The target was a lipoyl domain-containing protein from Pseudomonadota, possibly represented here by a single domain. Its binding site spread over strands and adjoining loops, mixing hydrophobic side chains with charged and polar ones.

Target sequence: MSAVSLNVDAWKDIDPATEALVDKWLVAEGAAVRAGQVLANVVLVKSNMDVVAPASGRLERILVKPGETFGKGKPIAELKESA

Starting minibinder, 94 residues: SNPNPGDKWVDVTVRVELPGITVEVDFNAPKSKAEEIARKTERLIRQFLGDVETEKEYEKGAEQLQYILNLFLEAQGVKAKSMEFEYDEKKLPQ

In silico complex, binder last:
């Protein structure tokens, strides 16, 4: 089980306590995904960013829904990796 | 399902005054969540408009903020009763 998260380097020049917000999920819970596939669009301050799959597998569970906020380093989904 | 039978709903006003910009958001929210929703609403306003220096930046930031605030409030199970934006170019930081 792998965590899906926004790369923490996105906060490089930003107050680390700043929260991001999920704009939309591009795939459904349970969907098969490939490494590098864009899974969600998120907003950090005024920047639109993509969150990508860290590995191929199945998007097991969405933890942060559209319109919800999340902190630096916090997982927004759980991925079950393919063998 | 109903998250809290008997939870009272209260009126919330979030008003943020920035140089040359005023944003006021009014919504009705469950009392148990009202303070957190208000705090995050204020934070979003400051994130999108706190660094605006030009009219063009204001127009873009305000449009993005309206979209994001509606999305955020809907995720909380509430809807804005109003969102009011006031802008005075002469009072922006130079």

Every structure and binding outcome described here was computed, not measured.

The binder faced the site with two helices. From helix 1, its Lys40 reached target Glu19 and Thr69, while its Gln47 and Phe48 lay against the target loop carrying Val45 and Lys46. From helix 2, its Tyr67, Ile68, Leu71, Phe72 and Ala75 covered target Leu21, Asp23, Val43, Pro66, Gly67 and Thr69. Each step was compared with the parent sequence, meaning the best design up to that point.

What the first substitution, G61D, did was boost predicted binding. Binder Gly61, in helix 2, had no lasting contact with the target, whereas aspartate lay against target Lys46 and formed a salt bridge with it. A backbone hydrogen bond also appeared between binder Phe48 and that lysine. The added negative charge probably helped to hold a flexible, positive side chain in place. G61D entered the parent sequence.

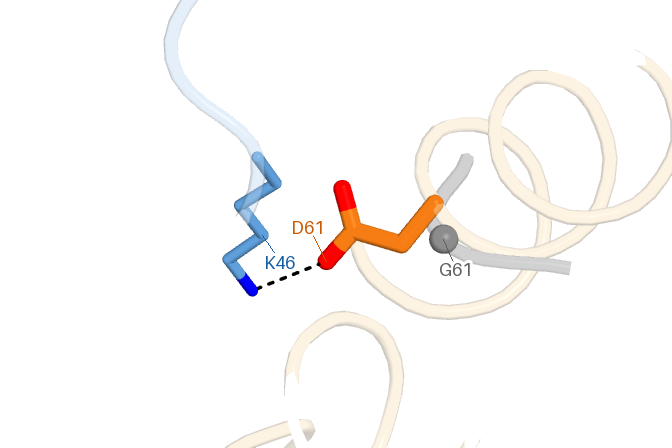
G61D beside target Lys46, with the old side chain in gray, the new one in orange and the target residue in blue. Here and below, any dashes link polar atoms that lie close in one sampled model; the text goes by what most predictions agree on, which may be fewer bonds.

With F72L, binding was likely to be poorer. In helix 2, binder Phe72 had spanned target Leu21 and Thr69, but leucine reached only Leu21, and the salt bridge from binder Lys40 to target Glu19 also disappeared. Being hydrophobic was apparently not enough here without the breadth of the ring, and Phe72 stayed.

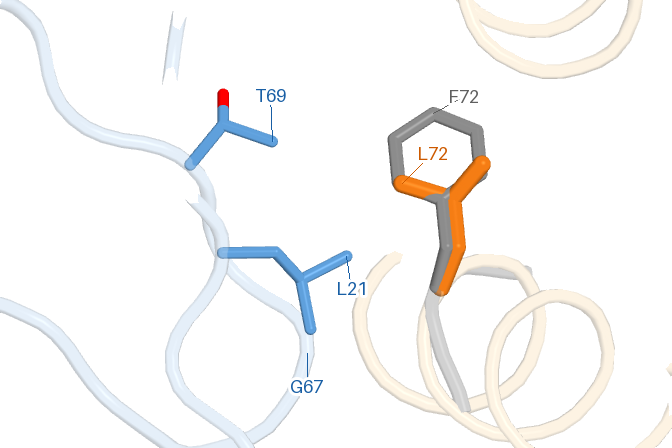
F72L with target Leu21, Gly67 and Thr69.

The Q64K variant was predicted to be about as good a binder as the parent sequence. Binder Gln64, in helix 2, had hydrogen-bonded to target Asn48. Lysine kept that bond and added another to the backbone of target Lys46, though bringing two positive residues together may have offset any gain. The substitution was not kept.

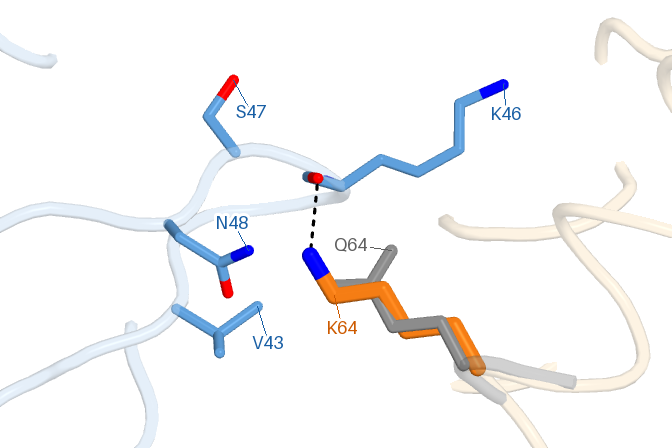
Q64K with target Val43, Lys46, Ser47 and Asn48.

What D51A did to modelled binding was leave it much as it was. Alanine removed the salt bridge from Asp51, in a binder loop, to target Lys46, and the backbone hydrogen bond from binder Phe48 went too. Binder Asp61 still paired with the same lysine, which perhaps made a second acid dispensable. The parent sequence retained Asp51.

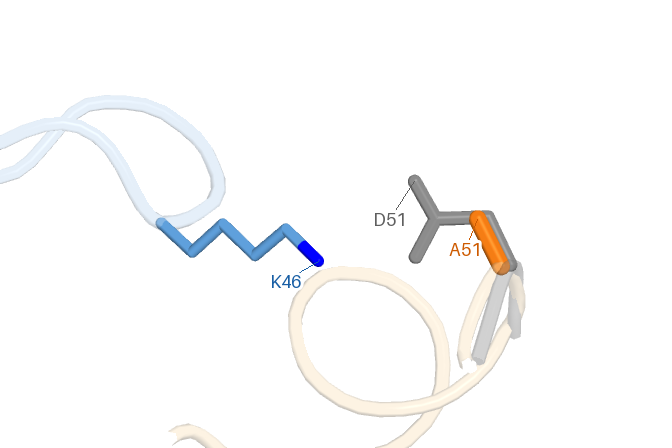
D51A beside target Lys46.

Were the binder to take on Y67K+L71I, the expected result would be a large loss of binding. In helix 2, binder Tyr67 had rested on target Asp23 and hydrogen-bonded to it, and lysine replaced this with a salt bridge. Binder Leu71 had fitted against target Asp23, Pro66 and Gly67, whereas isoleucine only grazed Asp23 and Gly67. A charge pair seemed a poor exchange for close packing, although the two effects could not be separated. Both substitutions were dropped.

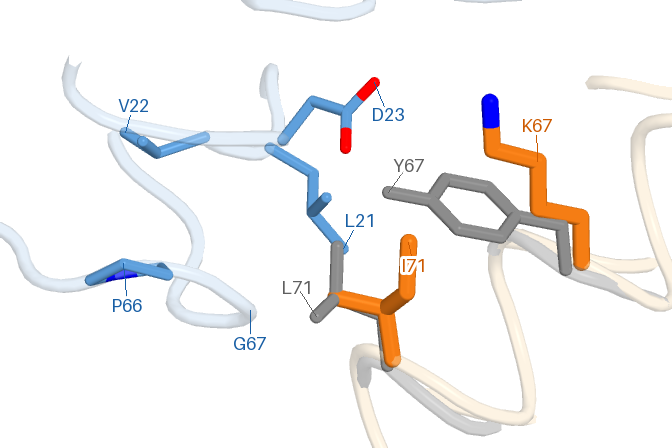
Y67K+L71I with target Leu21, Val22, Asp23, Pro66 and Gly67.

What Q47W did, basically, was reduce predicted binding. Binder Gln47, in helix 1, had touched target Val45, and tryptophan extended that contact to Thr18 and Glu19. The wider footprint did not explain the loss, and the parent sequence was unchanged.

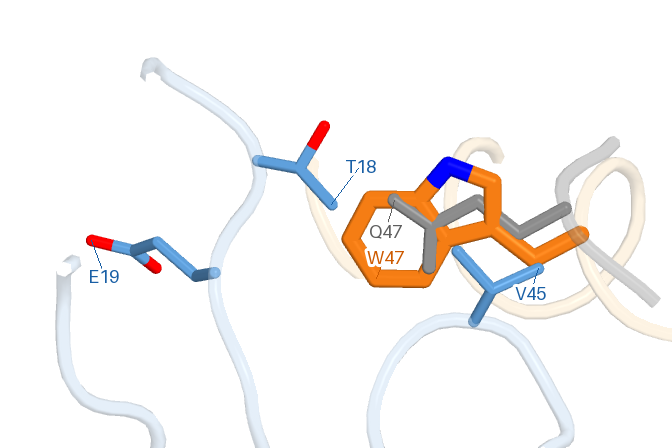
Q47W with target Thr18, Glu19 and Val45.

If K40L was made, binding was likely to be poorer. Binder Lys40, in helix 1, had formed a salt bridge with target Glu19 and a hydrogen bond to Thr69. Leucine, shorter and without a charged tip, could supply neither and found no stable partner, which probably accounted for the loss. Lys40 was retained.

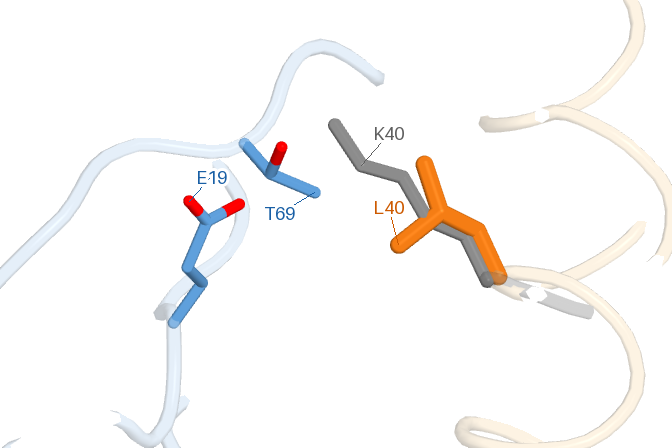
K40L with target Glu19 and Thr69.

The F48D+A75K variant was computed to be a far worse binder than the parent sequence. Binder Phe48, in helix 1, had covered target Val43, Val45 and Lys46, but aspartate kept only the backbone hydrogen bond to Lys46. In helix 2, lysine widened the contact of binder Ala75 from target Gly67 to include Lys65 and Glu68. Elsewhere, binder Phe72 lost target Leu21, while binder Gln47 gained target Thr18 and the Glu19 backbone, and binder Gln64 settled against target Lys46. Replacing a ring with a charge beside two valines was a plausible cause, but neither substitution was tested alone, and neither was kept.

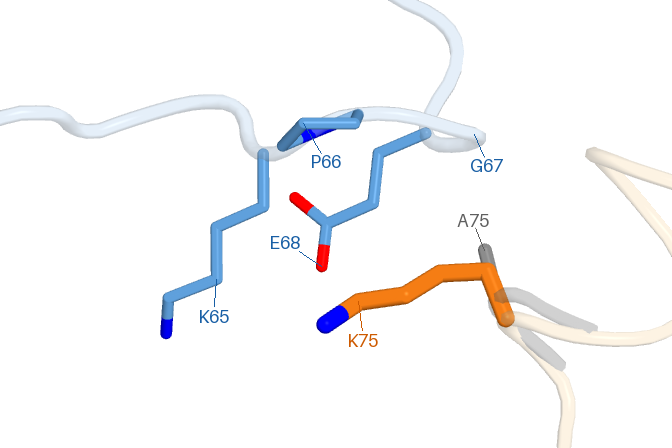
A75K with target Lys65, Pro66, Gly67 and Glu68.

What Q47P+F48I did to predicted binding was leave it essentially as it was. Both new helix 1 residues lay against target Val45, but isoleucine gave up the contacts of binder Phe48 with target Val43 and Lys46. Binder Gln64 gained packing against that lysine, while binder Ile68 and Leu71 lost target Leu21 and Pro66, respectively. The contacts did not explain this tolerance, especially as proline tends to disturb helices. The pair was not carried forward.

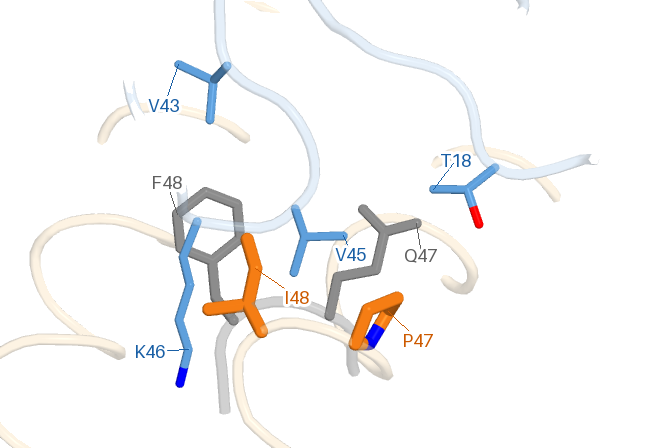
Q47P+F48I with target Thr18, Val43, Val45 and Lys46.

Were the binder to adopt Y67D+L71K, the modelled result would be a severe loss of binding. Aspartate at binder position 67 replaced the tyrosine's hydrogen bond and packing with a like charge close to target Asp23. Lysine at position 71 formed a salt bridge with Asp23 but gave up the leucine's fit against that residue, Pro66 and Gly67. Repulsion and lost packing may both have contributed, and helix 2 stayed as it was.

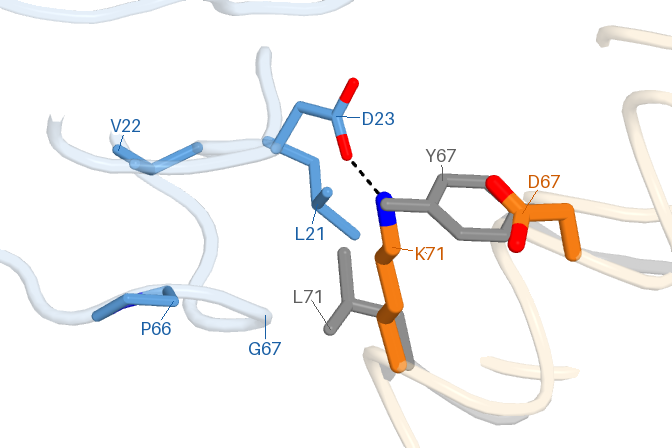
Y67D+L71K with target Leu21, Val22, Asp23, Pro66 and Gly67.

What F48W+D51Q did was reduce computed binding. Tryptophan at binder position 48 still met target Val43 and Lys46 but lost Val45 and the backbone hydrogen bond, and binder Gln47 also left Val45. Glutamine at position 51 gave up the salt bridge to target Lys46. Because losing that bridge had been tolerated in D51A, the bulky tryptophan was the likelier cause, though this step did not isolate it. Neither substitution was retained.

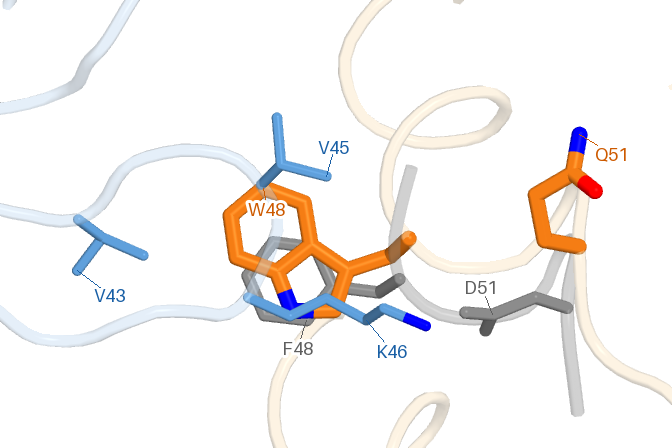
F48W+D51Q with target Val43, Val45 and Lys46.

With F48Y, binding was likely to be comparable. Tyrosine kept the packing and backbone hydrogen bond of binder Phe48 at target Lys46 but no longer lay against Val43 or Val45. This suggested that a ring of similar size could serve without those valine contacts. Phe48 remained in the parent sequence.

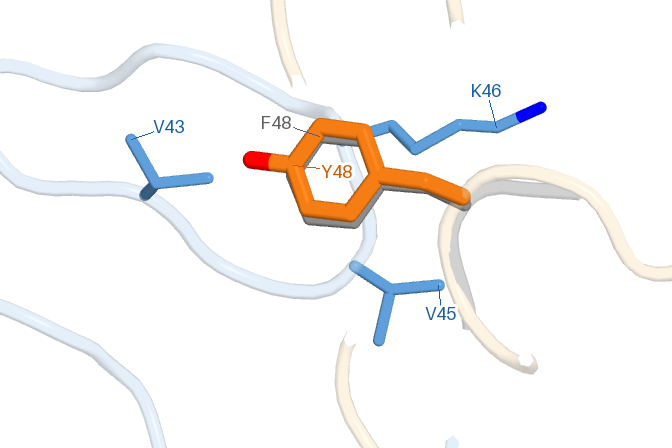
F48Y with target Val43, Val45 and Lys46.

The R43N+Q47N variant was predicted to be a better binder than the parent sequence. In helix 1, binder Arg43 had formed a salt bridge with target Glu19, whereas asparagine made no lasting contact. Binder Asn47 touched target Val45 as glutamine had. Elsewhere, binder Leu44 came to rest on target Leu21, while binder Phe48 lost target Val45 and its backbone hydrogen bond to Lys46. The shorter side chains may have let the helix settle into a better hydrophobic fit, but neither could be credited alone. Both joined G61D in the parent sequence.

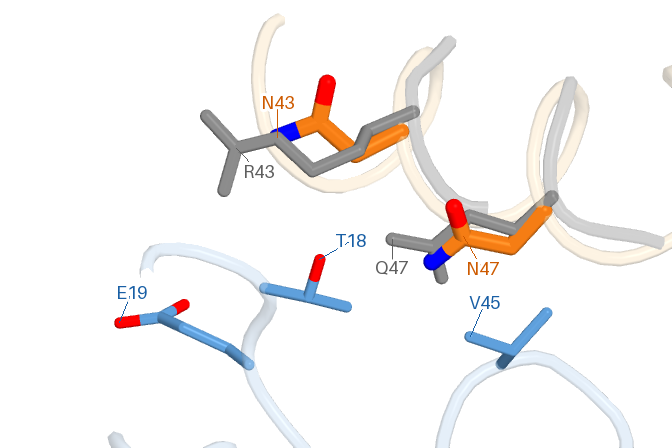
R43N+Q47N with target Thr18, Glu19 and Val45.

What E42G did to expected binding was leave it about the same. Neither glutamate nor glycine at this helix 1 position of the binder made a lasting contact with the target, which fitted the neutral outcome. Glu42 was kept.

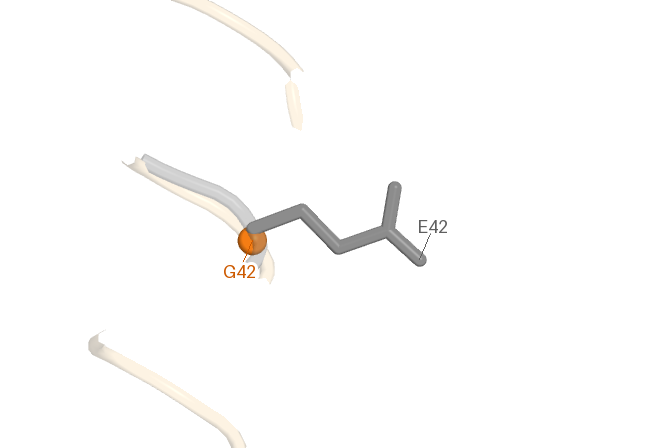
E42G, with no target residue near enough to be drawn.

Were the binder to take on L71T, the predicted result would be a large loss of binding. Binder Leu71 had nestled against target Asp23, Pro66 and Gly67, while the smaller, more polar threonine only brushed Leu21, Val22 and Gly67. This step isolated position 71 and suggested that losing leucine had also hurt the earlier pairs containing L71I and L71K. Leu71 stayed.

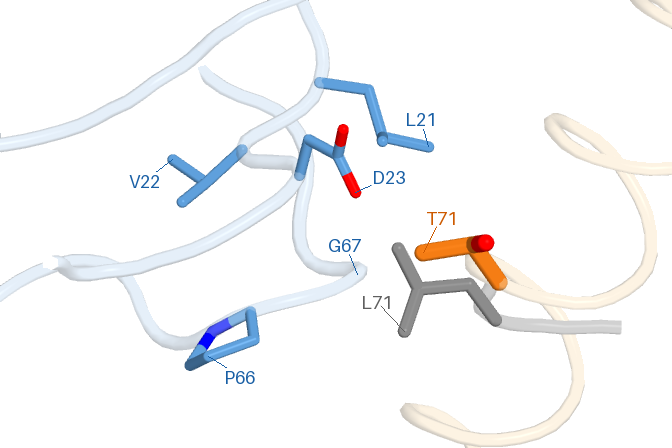
L71T with target Leu21, Val22, Asp23, Pro66 and Gly67.

What K40E+A75L did was sharply reduce predicted binding. Binder Lys40 had engaged target Glu19 and Thr69, and binder Ala75 had sat against target Gly67. The variant could not be placed reliably on the target, so its contacts were unknown. Glutamate might have repelled Glu19, and leucine might have crowded Gly67. Neither substitution was kept.

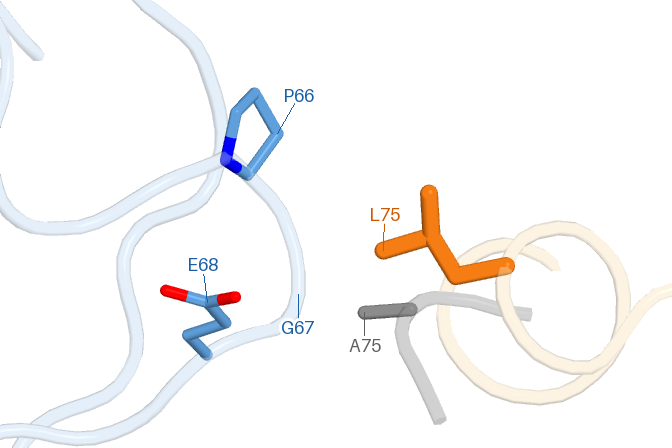
A75L with target Pro66, Gly67 and Glu68.

The best design overall carried R43N+Q47N+G61D. It was predicted to bind better than the starting design, and its interface was modelled with confidence.

Final sequence: SNPNPGDKWVDVTVRVELPGITVEVDFNAPKSKAEEIARKTENLIRNFLGDVETEKEYEKDAEQLQYILNLFLEAQGVKAKSMEFEYDEKKLPQ

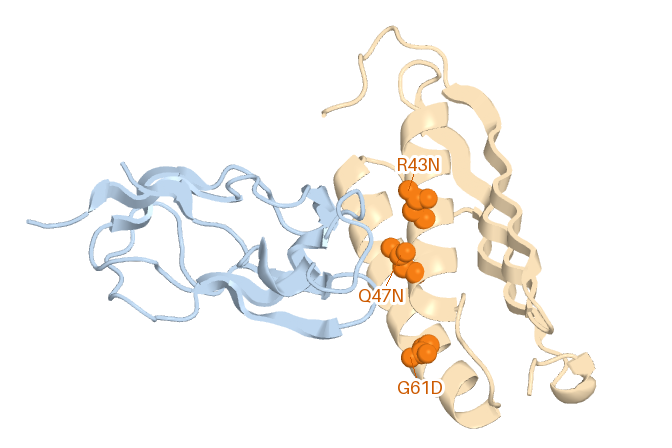
The final complex, with the target in pale blue, the binder in pale orange and the side chains changed by R43N+Q47N+G61D as orange spheres.

Taken together, the predictions favored a binder with leucine at position 71 against target Asp23, Pro66 and Gly67, and a broad ring, Phe72, over target Leu21 and Thr69. Binder Leu44 and Ile68 completed the hydrophobic cover of target Leu21. Around this center, they favored complementary charges, with binder Lys40 facing target Glu19 and binder Asp61 facing target Lys46, and the pair of short asparagines at binder positions 43 and 47. Binder position 48 accepted phenylalanine, tyrosine or, alongside Pro47, isoleucine, while positions 42, 51 and 64 each tolerated a substitution. Binder Tyr67 and the small Ala75 seemed worth keeping, though they were changed only in pairs.

The predictions disfavored replacing binder Leu71, shrinking Phe72, removing the positive charge at position 40 and putting tryptophan at 47. Less certainly, because the evidence came from paired substitutions, they also argued against tryptophan or aspartate at binder position 48 and against acidic side chains facing target Glu19 or Asp23.